Researcher: How does a binder grip a site that combines an exposed aromatic loop, a strand edge and several acidic side chains? The target is elongation factor 1-beta from a Candidatus Woesearchaeota archaeon, and the binder is a nanobody.

Target: MGKAYVIITLRIMPSSPEADLAHLQHHVDELVTKFAVKPGQFETKPFAFGLKALEVTFMMEESKGSTEPLEDDIKKIHDVENVEVTRIDRALG

Starting binder: QVQLQESGGGLVQAGGSLRLSCAASGNTISRALLGWYRQAPGKEREFVASIDASGSTNYADSVKGRFTISRDNAKNTVYLQMNSLKPEDTAVYYCAVYYFTRYASSGKNLYWGQGTQVTVSS

Modeller: It has to reconcile greasy contacts with hydrogen bonds and charge. All structures and binding effects here come from prediction, not laboratory measurement. Numbering is sequential along each chain, with no antibody scheme. Each design makes one swap in the baseline, the best binder so far.

Researcher: Is T101G, in CDR3, a help, a hindrance or neither?

Modeller: A large predicted hindrance. The binder's T101 hydrogen-bonds through its backbone to target E84, but with glycine the model cannot place the binder reliably. Glycine keeps those backbone atoms, so added loop flexibility may be responsible.

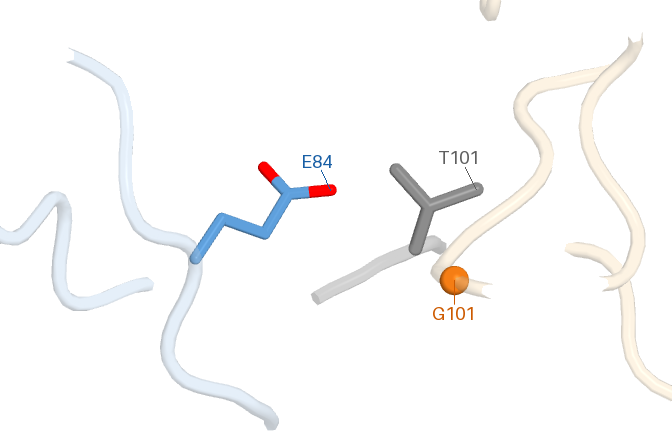
T101G laid onto the earlier pose near target E84, with the old side chain gray, the new one orange and target residues blue. These views use one predicted model apiece and draw its polar contacts as dashes; the text goes by what most predictions agree on, which may be fewer bonds.

Researcher: What's the verdict on D52F, in CDR2?

Modeller: Favourable: predicted binding improves, and this becomes the baseline. Aspartate sits beside the target's similarly charged E81. Phenylalanine still touches E81 and reaches target S15, S16 and L51. Relief of charge repulsion probably contributes.

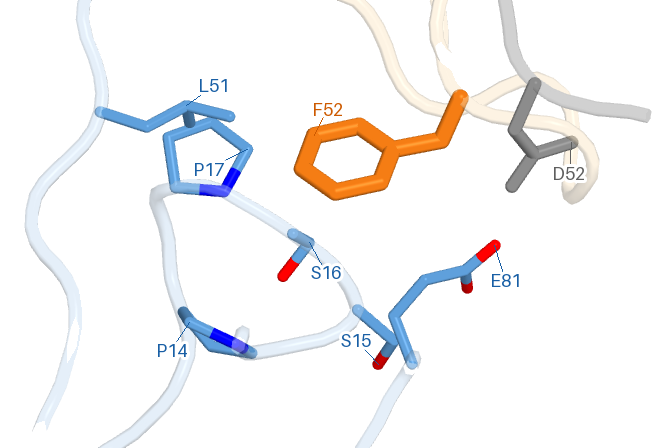
D52F beside target S15, S16, L51 and E81.

Researcher: Suppose S50Y were present in CDR2. Would the binder be poorer?

Modeller: Yes, it is predicted to be. Serine touches target F49 and hydrogen-bonds to its backbone. Tyrosine adds target P17 and L51 but loses that bond, while binder F47 loses touch with target F49 and G50. The ring seems to crowd its neighbours.

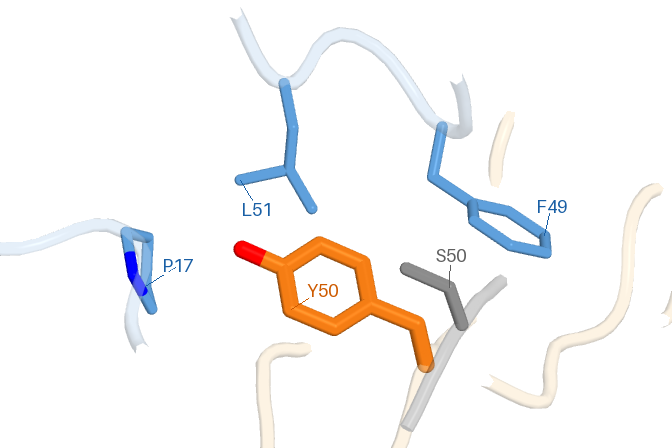
S50Y with target P17, F49 and L51.

Researcher: How does G35L, in CDR1, change binding?

Modeller: It erodes predicted binding severely. Glycine only grazes target F49. Leucine presses against it, but binder S50 and A96 lose their contact with that ring. I infer that leucine fills space F49 needs.

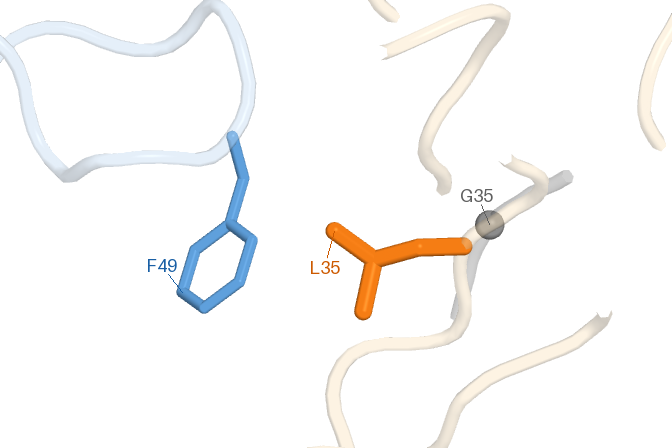
G35L next to target F49.

Researcher: Does R102G, in CDR3, tend to improve or spoil binding?

Modeller: It spoils it badly in the prediction. Arginine forms salt bridges with E68 and E71 on the target's helix and pairs backbones with V85 on a target strand. Glycine holds no steady contact, so an anchor seems lost.

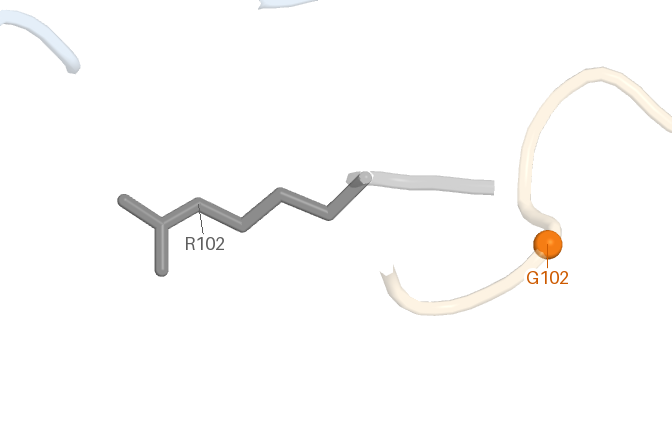
R102G, with the old binder laid onto the new pose and no target residue near enough to draw.

Researcher: True or false: with S50F, the binder no longer binds as well as the baseline.

Modeller: True, it is predicted to bind less well. Phenylalanine touches target F49 and L51 but gives up serine's hydrogen bond, and binder N58 loses its bond to target G50's backbone. As with tyrosine, bulk seems to be the trouble.

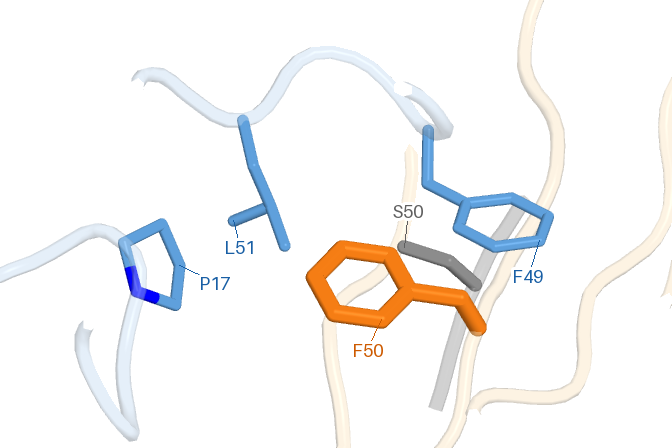
S50F with target P17, F49 and L51.

Researcher: Does A53G, in CDR2, help or hinder?

Modeller: Neither, really, by prediction, so the baseline stays. Alanine hardly reaches target E81, whereas glycine bonds to it through the backbone. Binder F52 loses target S16, which perhaps offsets the gain.

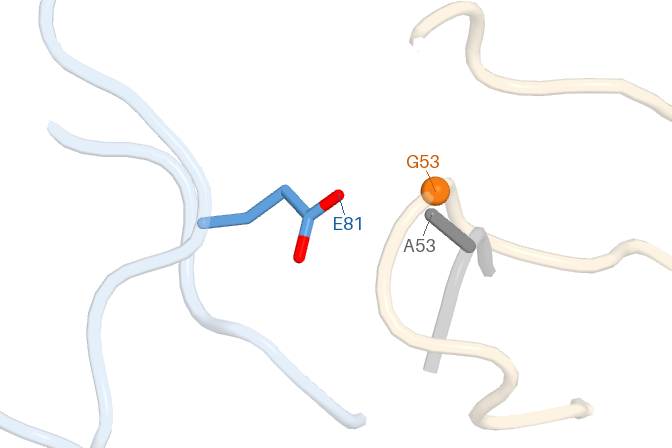
A53G near target E81.

Researcher: And the verdict on F52Q?

Modeller: Favourable: computed binding improves, giving a new baseline. Glutamine gives up the ring's contacts with target S15 and S16, keeps L51, and hydrogen-bonds to target E81 and P14's backbone. Binder A53 and S54 gain bonds to target E81 and S15 respectively. A neutral amide plausibly suits this polar spot.

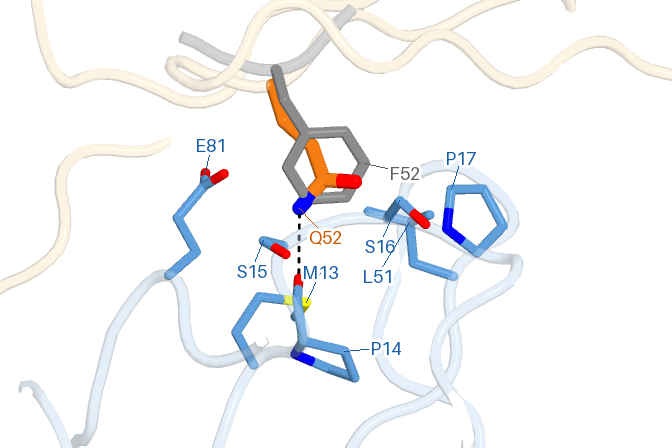
F52Q among target P14, S15, S16, L51 and E81.

Researcher: Would R102N make the binder poorer?

Modeller: Yes, far poorer in the model. Arginine's salt bridge to target E71, contact with E68 and backbone pairing with V85 all vanish, and asparagine merely brushes target K75 and N82. Taken with glycine, this suggests the position needs reach and positive charge.

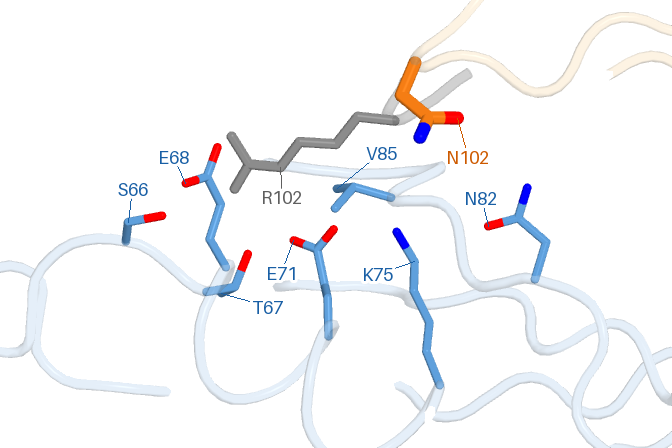
R102N with target E68, E71, K75, N82 and V85.

Researcher: What does S50Y do now that the binder carries Q52?

Modeller: It erodes predicted binding, this time heavily. Tyrosine trades serine's bond to target F49 for one to target S15's backbone, but binder L33 and Q52 both lose target L51. The ring again appears to displace useful contacts.

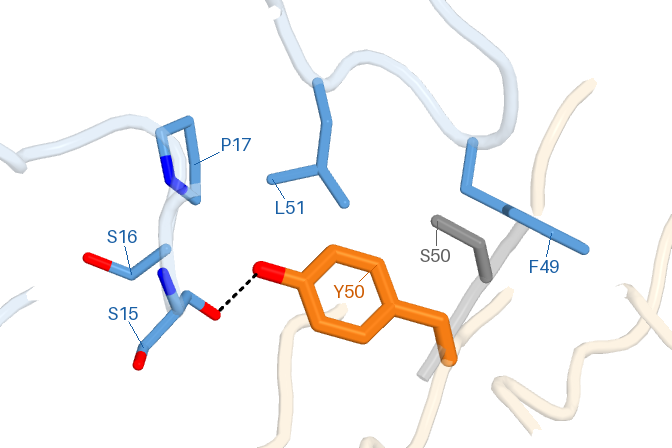
S50Y in the Q52 binder, with target S15, P17, F49 and L51.

Researcher: Does L34Y, in CDR1, improve binding or spoil it?

Modeller: The model says it spoils it. Both residues scarcely touch target F49, so direct contacts don't explain this. Binder Q52 loses target L51 and its bond to E81, hinting at an indirect shift.

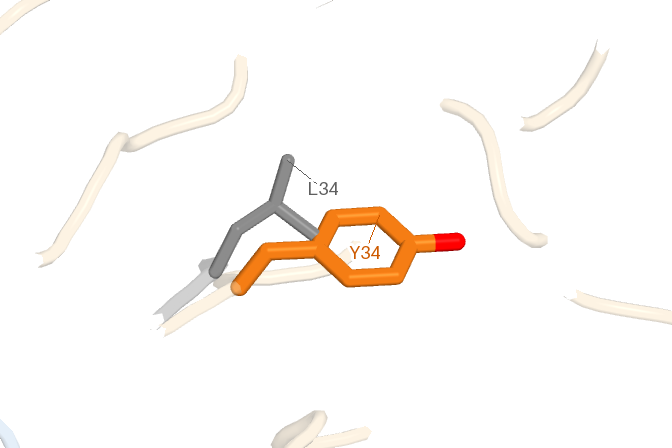
L34Y, with no target residue close enough to draw.

Researcher: True or false: F100K, in CDR3, leaves binding below the baseline.

Modeller: True, weaker binding is expected. Phenylalanine lies against target M13, N82 and E84. Lysine keeps M13 and N82 and adds a salt bridge to target E81, yet binder L33 and Q52 lose target L51. The charge apparently cannot replace the ring's packing.

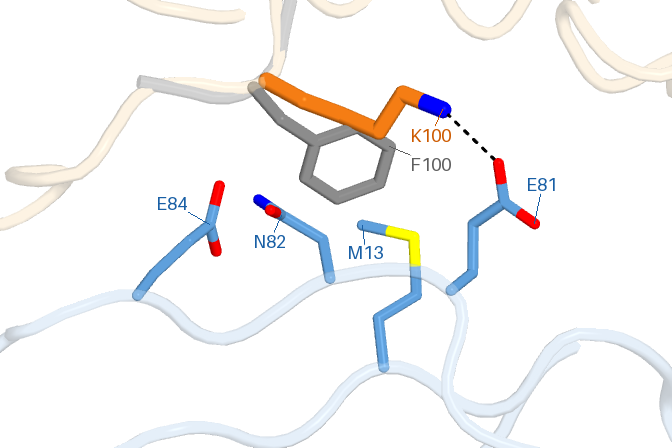
F100K with target M13, E81, N82 and E84.

Researcher: Is Y98P, in CDR3, a help or a hindrance?

Modeller: A major predicted hindrance. Tyrosine rests against the target's F47 and F49 and hydrogen-bonds to its R11 and E84. With proline, no trustworthy binding arrangement emerges. Losing the ring and hydroxyl, or distorting the backbone, could each explain it.

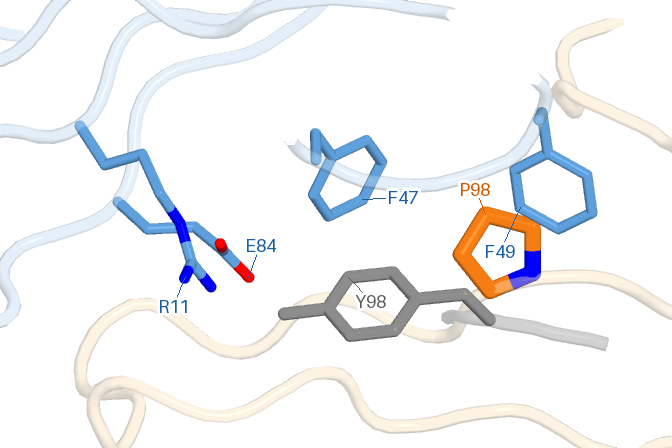
Y98P with target R11, F47, F49 and E84.

Researcher: What's your verdict on Q52P?

Modeller: Neutral: predicted binding is about unchanged, and Q52 stays. Proline retains contact with target E81 but none of glutamine's hydrogen bonds, while binder N58 and F100 gain contacts with target G50 and E81 respectively. Those bonds therefore look dispensable, and avoiding aspartate's charge may be the common benefit.

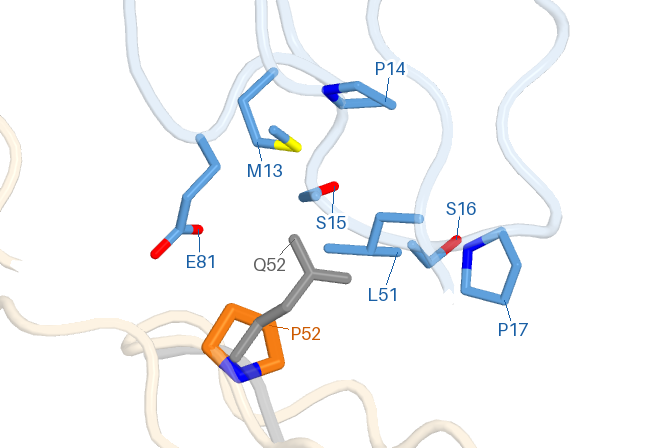
Q52P near target P14, L51 and E81.

Researcher: Suppose CDR2 had N58Y. Would it be a poorer binder?

Modeller: Yes, a poorer one by prediction. Asparagine touches target P17 and L51 and hydrogen-bonds to the backbone of target F49 and G50. Tyrosine only leans on P17 and G50, so the compact amide probably fits this loop better.

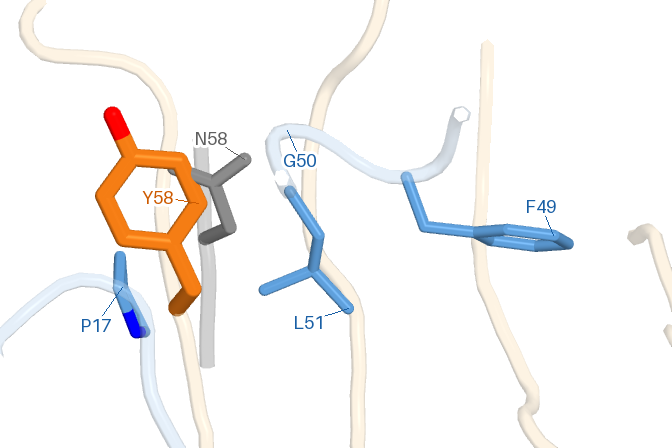
N58Y with target P17, F49, G50 and L51.

Researcher: Briefly, how does F100H change binding?

Modeller: It weakens modelled binding. Histidine keeps target M13 and N82 but loses E84, and binder L33 and Q52 again lose target L51. Both polar replacements point to a preference for a hydrophobic ring.

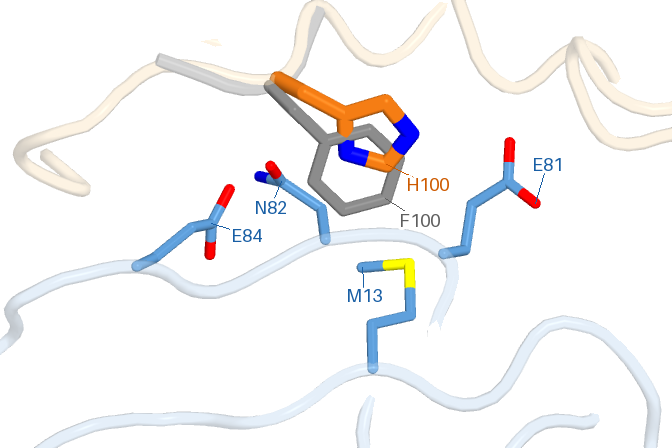
F100H with target M13, E81, N82 and E84.

Researcher: Does Y99K, in CDR3, tend to improve or spoil things?

Modeller: It seems to do neither in the prediction, and the baseline stands. Tyrosine and lysine both just skim target E84, so this side chain probably contributes little to the interface.

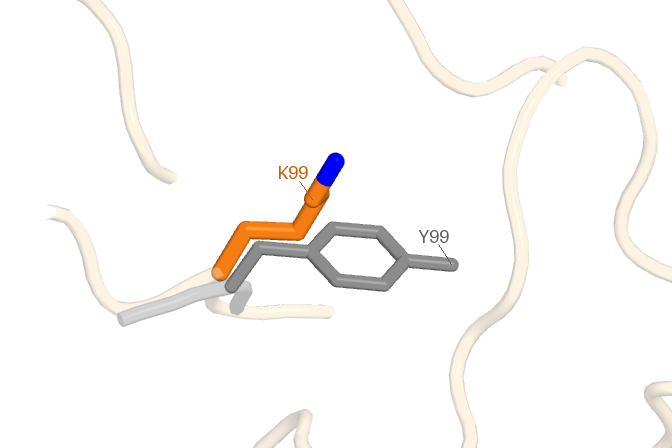
Y99K, with no target residue within drawing range.

Researcher: True or false: with L33I, in CDR1, the binder falls short of the baseline.

Modeller: False; it is predicted to bind better, and the swap is kept. Leucine contacts the target's F47, F49 and L51, and isoleucine exchanges F47 for M13. Its different branching may fit this hydrophobic patch more snugly.

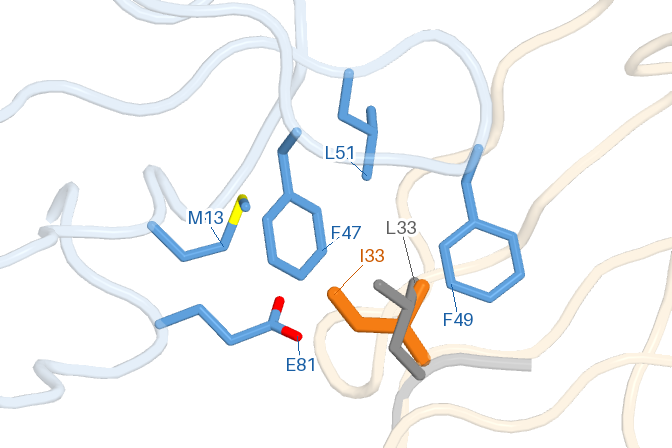
L33I among target M13, F47, F49, L51 and E81.

Researcher: Which design is best overall?

Modeller: The one carrying L33I+D52Q. It is predicted to bind far better than the start, with a confidently modelled interface.

Final binder: QVQLQESGGGLVQAGGSLRLSCAASGNTISRAILGWYRQAPGKEREFVASIQASGSTNYADSVKGRFTISRDNAKNTVYLQMNSLKPEDTAVYYCAVYYFTRYASSGKNLYWGQGTQVTVSS

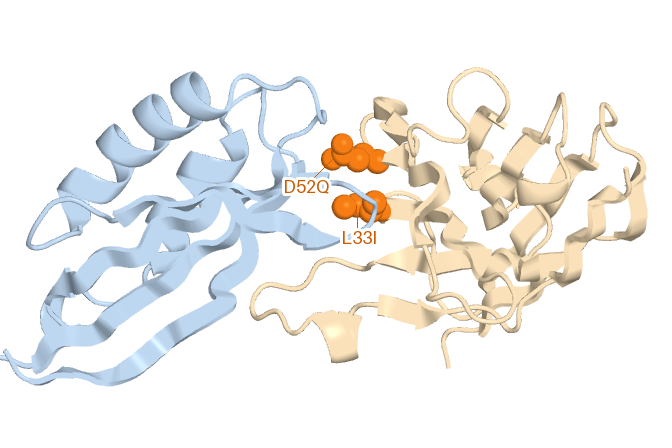
The final complex, with the target pale blue, the binder pale orange and side chains changed from the start as orange spheres.

Researcher: So what does this target want from a binder?

Modeller: The predictions favour a roomy hydrophobic pocket for target F49, lined by binder I33, Y37, F47, Y98, A96 and L110, with G35 and S50 kept small. Binder S50 and N58 supply compact polar groups for that target loop's backbone. Position 52 does best uncharged beside target E81, with glutamine and proline about equal.

In the binder's CDR3, they favour tyrosine at 98 for target R11 and E84, a hydrophobic ring at 100 against target M13, and threonine over glycine at 101. Long, positive R102 meets target E68 and E71 and, with binder A104, pairs backbones with target V85. Binder positions 53 and 99 tolerate the swaps tried.

The predicted liabilities in the binder are extra bulk at 34, 35, 50 or 58, an acid at 52, proline at 98, lysine or histidine at 100, glycine at 101, and a short, neutral residue at 102.